# Single swaps in a nanobody designed against DsrE

The target is the sulfur reduction protein DsrE from Asgard group archaea, or possibly one domain of it. Its site spans helices, strands and loops, and mixes hydrophobic side chains with charges of both signs.

Target sequence: MEMERVLIIFRKGPYGHINSLEGIRIAQGLLVLDVEADAVFIDDGVFNLVKDQNPTGIGHHSVMGALEAMHRYDIPIFACKQSMQKRGLTIEDIDPALEVKVISLEELSDLLLQAEATIAL

Starting nanobody (VHH) sequence: QVQLQESGGGLVQPGGSLRLSCAASGSTSSISYMGWYRQVPGKERELVATISKDGDTQFADSARGRFTISRGNAKNTVYLQMNNLKPEDTAVYYCWSFSIRGPRQSTWGQGTQVTVSS

In silico complex, binder last:
Amino acid sequence: MEMERVLIIFRKGPYGHINSLEGIRIAQGLLVLDVEADAVFIDDGVFNLVKDQNPTGIGHHSVMGALEAMHRYDIPIFACKQSMQKRGLTIEDIDPALEVKVISLEELSDLLLQAEATIAL
Amino acid sequence: QVQLQESGGGLVQPGGSLRLSCAASGSTSSISYMGWYRQVPGKERELVATISKDGDTQFADSARGRFTISRGNAKNTVYLQMNNLKPEDTAVYYCWSFSIRGPRQSTWGQGTQVTVSS
Repeated sequence: MEMERVLIIFRKGPYGHINSLEGIRIAQGLLVLDVEADAVFIDDGVFNLVKDQNPTGIGHHSVMGALEAMHRYDIPIFACKQSMQKRGLTIEDIDPALEVKVISLEELSDLLLQAEATIAL
Repeated sequence: QVQLQESGGGLVQPGGSLRLSCAASGSTSSISYMGWYRQVPGKERELVATISKDGDTQFADSARGRFTISRGNAKNTVYLQMNNLKPEDTAVYYCWSFSIRGPRQSTWGQGTQVTVSS
């Protein structure tokens, strides 16, 4: 029996928030239960992935640490190419240590079709 | 299933160049990304460069400006051109591929040694 796969969708940016941290906590909990997770950042969610320009900013700094942990746990991190383009972002704006995979809308559709469950934040 | 075969490693002097090649076979139409990682003994494997199906590239900071990555005409081969090599570039270089369709796992080559020594 194949392992269940959950797609966690991050739609909101880092300001004021625990939404991104809550999503990462959920992903970690799924791994404890041997459920595979994928993380995808779309719309304003792509701003969570931008290199930290203000390391003293608690909200964004907290998200960056949580992203690094998610990568360490081997949860794939995807970013919607169209969402980045609309916001003037390129892969150069993202920390390469996170190994983010920039994906097309077609590839995003593949993630959605293969997910047994989705959690949108 | 995807299989990866590296070639092109070797011994080179500082300032020199090498070109690594990796050929993919098997279920290659499912490959979304290919690239290169490297591992120094006693350290974790680290990203060097990746290239997507659409040709978008990403580089580690240590490789940016000195290395380039490309796909061959059939897009089942990836190349890493390494210029201005430094002793710190000494490592085993692994070809890597990733498929979004299917089990979401990385596929690794067997590795090729690159040694930069005066």

Numbering is sequential along each chain and follows no antibody scheme. At the start, the binder's CDR3 covers target F78, I103 and L111 and reaches R5, D38 and D110. CDR1 lies against target K101 and V102, CDR2 meets K81, I91 and P96, and the framework touches E92 and E99.

All structures are computed models, and all effects on binding are predicted from them rather than measured. Each mutant carries one swap in the binder and is compared with the parent sequence, the best design up to that point.

## 1. R104->N

The predicted effect of R104->N in CDR3 is strongly negative. The arginine forms a salt bridge with target D38 and rests against R5, F78 and L111, despite sharing the charge of R5. The mutant cannot be placed reliably on the target, plausibly because asparagine lacks both the reach and the charge.

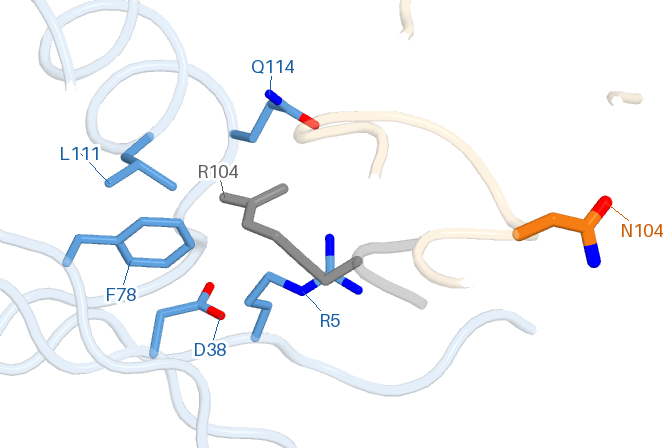
R104->N overlaid on the parent pose, with the old side chain gray, the new one orange, and target R5, D38, F78, L111 and Q114 blue. Only one of the repeated predictions is pictured each time, with dashes for its possible hydrogen bonds; the discussion ignores those that don't recur across predictions.

## 2. D56->K

With D56->K in CDR2, the modelled interface deteriorates sharply. The aspartate pairs with target K81, so lysine probably turns an attraction into a repulsion. No dependable binding geometry emerges.

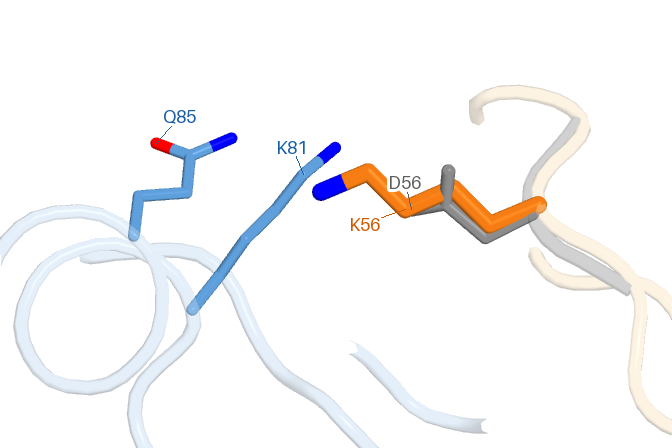
D56->K overlaid on the parent pose, beside target K81 and Q85.

## 3. S32->I

The CDR1 swap S32->I has a large negative predicted effect. Serine only grazes target E107, yet the mutant's placement becomes uncertain. A bulky, branched side chain may fit poorly beside that carboxylate.

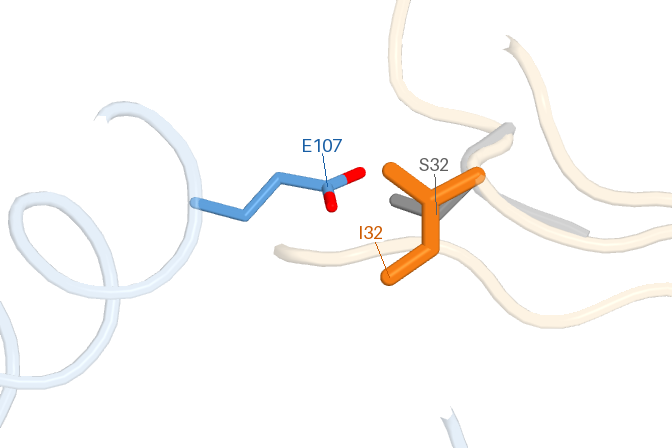
S32->I overlaid on the parent pose, beside target E107.

## 4. G102->Q

G102->Q in CDR3 leaves the modelled interface about as good as before and is not retained. The glycine backbone hydrogen-bonds to target R5 and Q114, whereas glutamine merely brushes Q114. Binder R101 loses its packing against target D110, while binder R104 leaves target R5 for E36 and the backbones of A37 and D74. These gains and losses may cancel.

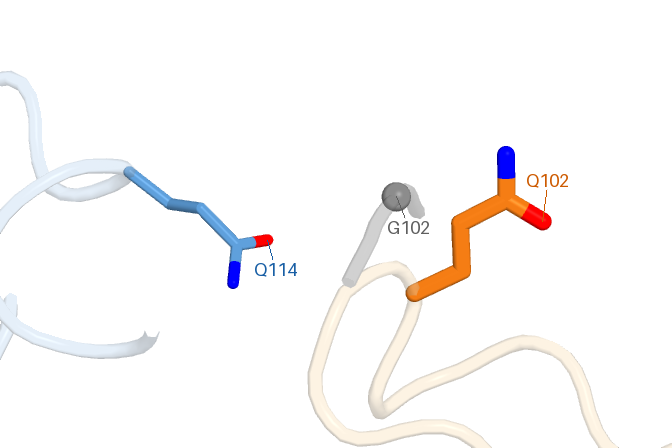
G102->Q with target Q114.

## 5. D54->T

For D54->T in CDR2, the predicted effect is negative. The aspartate makes only marginal contact with target K81, but opposite charges attract without touching closely. Losing that attraction could explain why the threonine mutant has no well-defined pose.

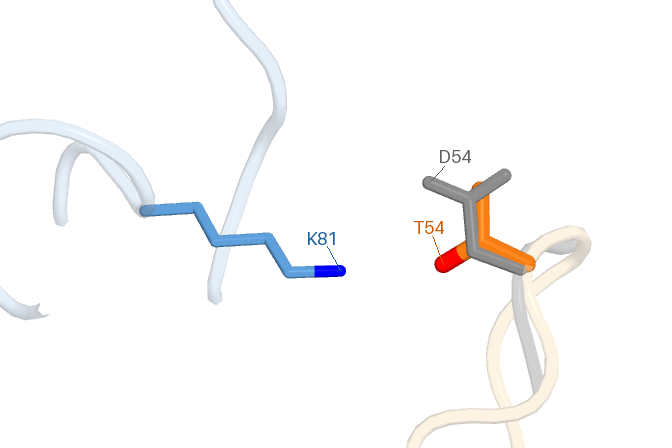
D54->T overlaid on the parent pose, beside target K81.

## 6. R104->E

The modelled interface deteriorates with R104->E, and the mutant's position on the target is unresolved. Glutamate might complement target R5, but it cannot replace the salt bridge to D38. Together with the asparagine mutant, this suggests that arginine's length and positive charge suit the position.

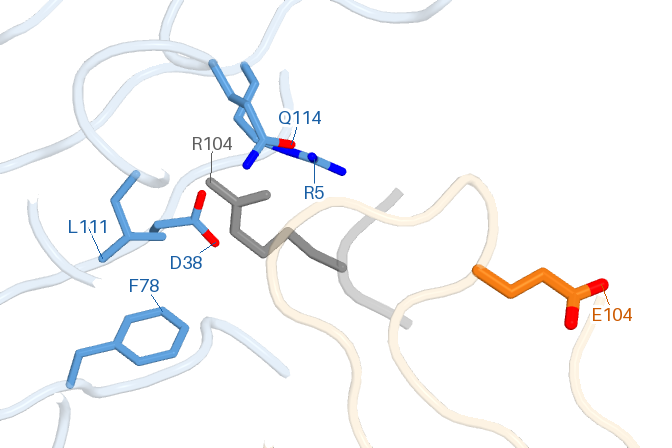
R104->E overlaid on the parent pose, among target R5, D38, F78, L111 and Q114.

## 7. K53->R

K53->R in CDR2 has a positive predicted effect, and this mutant becomes the parent sequence. Neither side chain holds a lasting contact with the target. However, binder Q58 gains hydrogen bonds to the backbone of target I91 and I94, so the benefit may arise indirectly from how the loop sits.

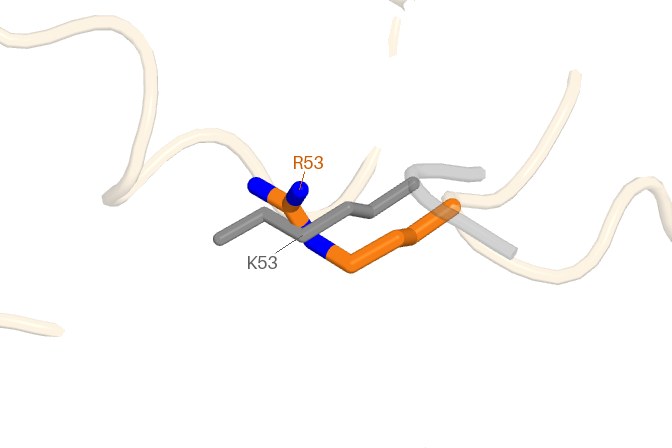
K53->R, with no target residue near enough to be drawn.

## 8. D56->R

The predicted effect of D56->R is strongly negative. The swap removes the carboxylate that pairs with target K81, and the model settles on no trustworthy pose. Both basic replacements fare alike, which points to charge complementarity at this position.

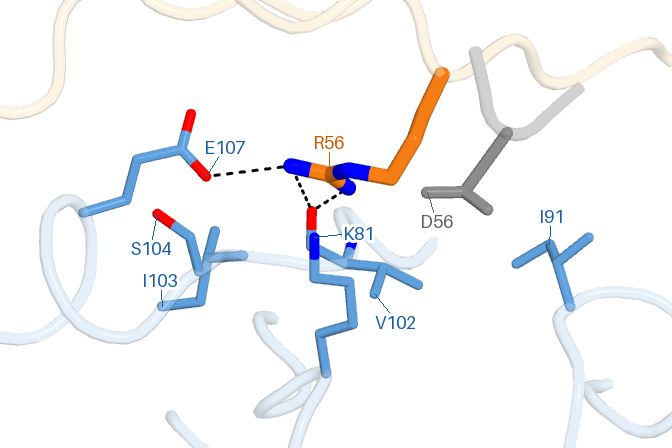
D56->R with target K81, I91, V102, I103, S104 and E107.

## 9. Y33->F

With Y33->F in CDR1, the modelled interface improves, and the swap joins K53->R in the parent sequence. Tyrosine lies against target K101 and hydrogen-bonds to the V102 backbone. Phenylalanine gives up that bond, keeps K101 and adds packing against I103, suggesting that a fully nonpolar ring suits this strand. The gain comes even though binder Q58 loses its new backbone bonds and binder R104 loses a hydrogen bond to target Q114.

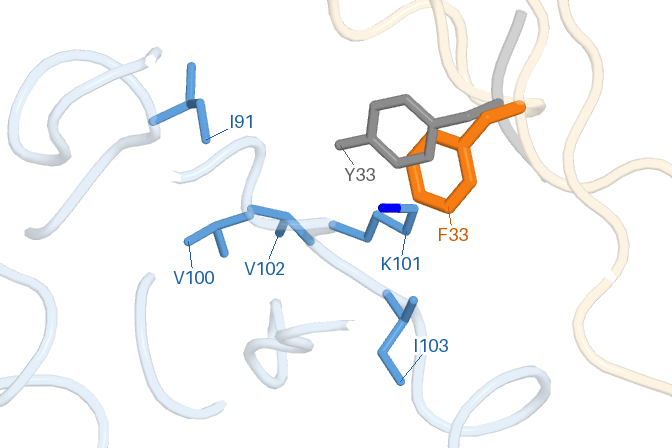
Y33->F with target I91, V100, K101, V102 and I103.

## 10. S32->K

S32->K makes the modelled interface deteriorate markedly. In the current parent sequence, the serine hydrogen-bonds to target E107. Lysine could in principle pair with that glutamate, but no convincing complex results. Since isoleucine also fares badly, small size is the likely requirement.

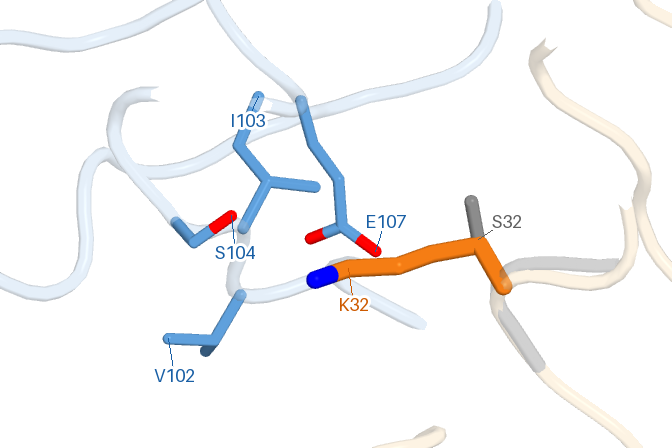
S32->K overlaid on the parent pose, beside target V102, I103, S104 and E107.

## 11. F59->Y

The predicted effect of F59->Y in CDR2 is neutral, so the parent sequence stands. Either ring only skims target P96, and the added hydroxyl finds no partner on the target.

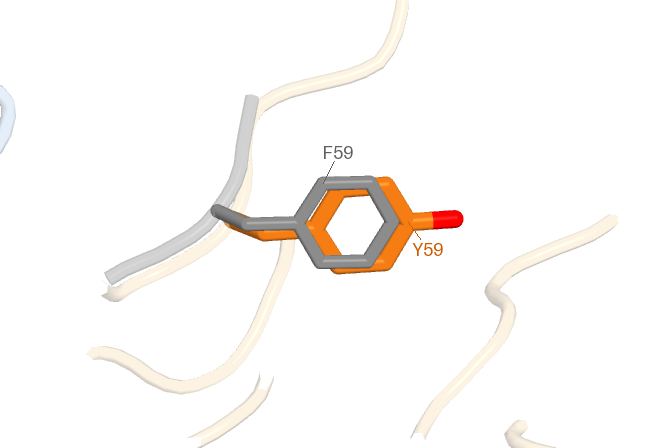
F59->Y, with no target residue close enough to be shown.

## 12. I100->T

I100->T in CDR3 has a strongly negative predicted effect. Isoleucine nestles against target F78, E107 and L111, while threonine keeps only F78, alongside a backbone hydrogen bond to Q114. The smaller, more polar side chain probably covers this patch less well. Elsewhere, binder D54 loses a salt bridge with target K81 and approaches the like-charged E107, and binder R101 stops packing against target D110.

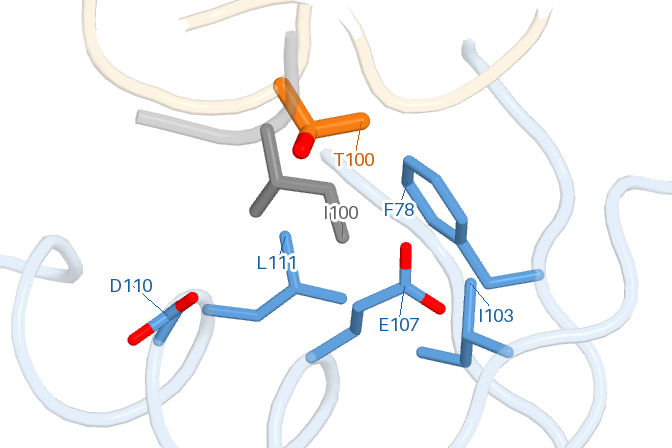
I100->T with target F78, I103, E107, D110 and L111.

## 13. F33->D

The modelled interface deteriorates greatly with F33->D. Aspartate still touches target K101 but loses I103, and binder S32 no longer hydrogen-bonds to target E107. A regained bond from binder R104 to target Q114 does not compensate. The lysine at target position 101 appears to serve here as a hydrocarbon surface more than as a charge partner.

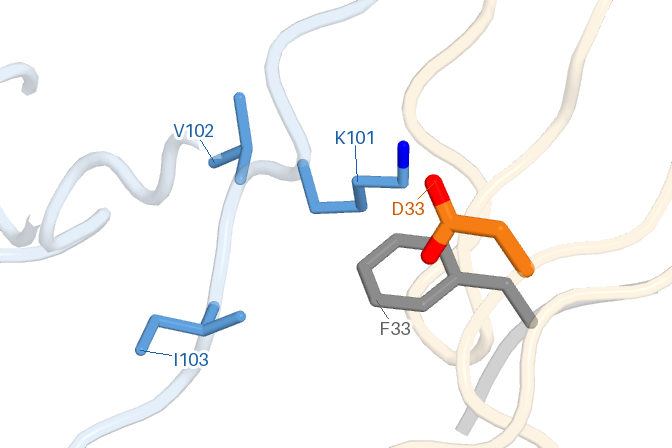
F33->D with target K101, V102 and I103.

## 14. Q105->V

Q105->V in CDR3 makes essentially no predicted difference and is not carried forward. Neither glutamine nor valine engages the target consistently, so no contact is gained or lost.

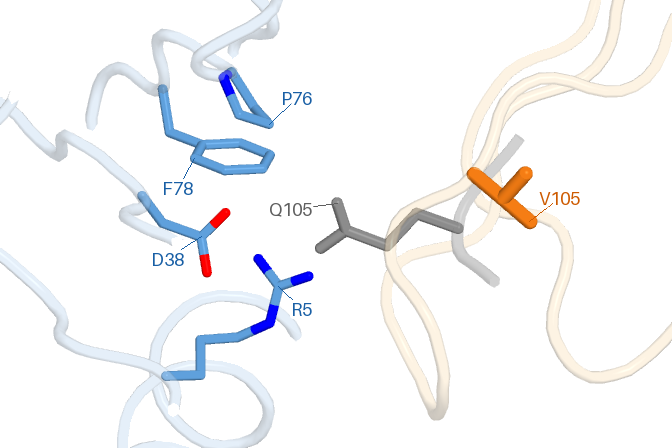
Q105->V with target R5, D38, P76 and F78.

## 15. F98->I

For F98->I in CDR3, the predicted effect is large and negative. The phenylalanine ring presses against target F78 and K101, whereas isoleucine maintains no target contact. Hydrophobicity alone seems insufficient without the ring's reach and flat face.

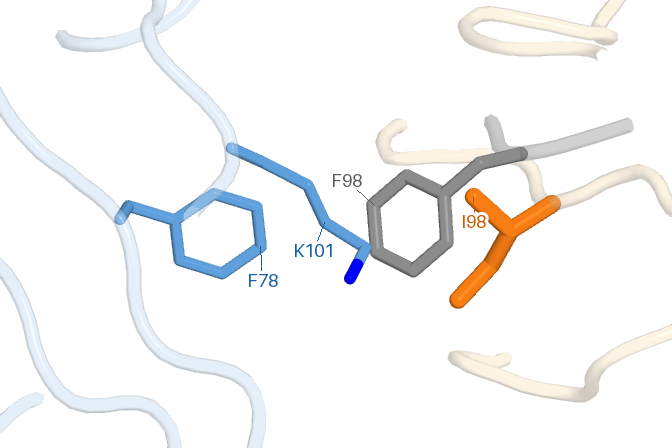
F98->I with target F78 and K101.

## 16. Q105->R

The modelled interface improves with Q105->R, which enters the parent sequence. Where glutamine has no stable partner, arginine forms a salt bridge with target D38, hydrogen-bonds to Q114 and lies along R5. These contacts apparently outweigh the nearby positive charge of R5. The neutral result with valine suggests that the gain comes from adding arginine, not from removing glutamine.

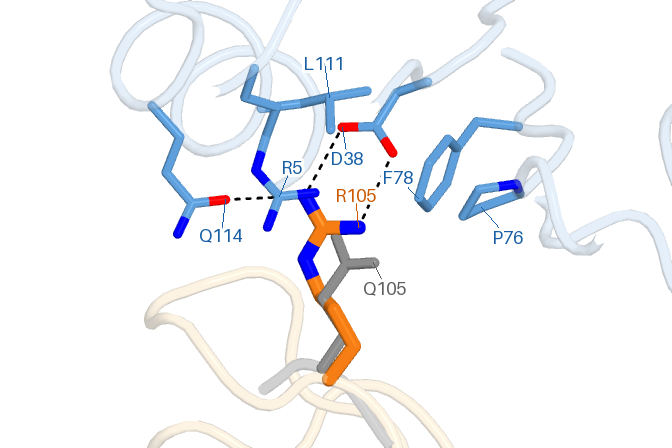
Q105->R with target R5, D38, P76, F78, L111 and Q114.

## 17. T57->S

With T57->S in CDR2, the modelled interface is effectively unchanged, and the parent sequence is kept. Both residues make only glancing contact with target I91, so the threonine methyl group seems to contribute little.

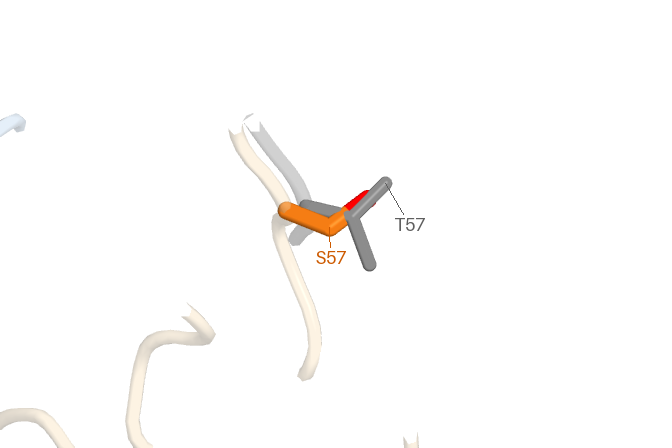
T57->S, with no target residue near enough to appear.

## The final design

The best design combines K53->R, Y33->F and Q105->R. Its interface is modelled with confidence and is predicted to be far better than that of the starting nanobody.

Final sequence: QVQLQESGGGLVQPGGSLRLSCAASGSTSSISFMGWYRQVPGKERELVATISRDGDTQFADSARGRFTISRGNAKNTVYLQMNNLKPEDTAVYYCWSFSIRGPRRSTWGQGTQVTVSS

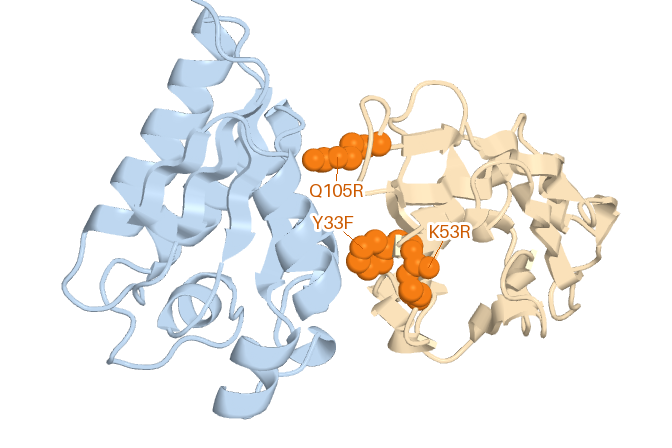
The whole final complex, with the target pale blue, the binder pale orange and the side chains that differ from the start as orange spheres.

## What the target favors in a binder

The predictions favor a nonpolar center over target F78, K101, I103 and L111. Binder position 33 does best with phenylalanine among the residues tried, position 98 with an aromatic ring, and position 100 with a hydrophobic side chain such as isoleucine. Binder W96 adds packing against target K101, although it is never varied.

Around this center, the models favor matched charges. Binder D54 and D56 both pair with target K81 in the final design, and binder R105 reaches target D38 and Q114. Arginine is also preferred at binder position 104, though that evidence predates R105, which holds the D38 salt bridge in the final model. At binder position 32, a small serine suits target E107, while binder R53 helps without a direct contact to explain it. Further contacts, untested by swaps, join binder R101 to target D110, binder Y37 and L47 to target E99, and binder Q58 to target I91 and P96.

The predictions argue against removing or reversing the negative charges facing target K81, enlarging binder position 32, putting small polar residues at 33 or 100, or giving up the ring at 98. Conservative swaps at binder positions 57 and 59, and glutamine at 102, are tolerated but bring no predicted gain.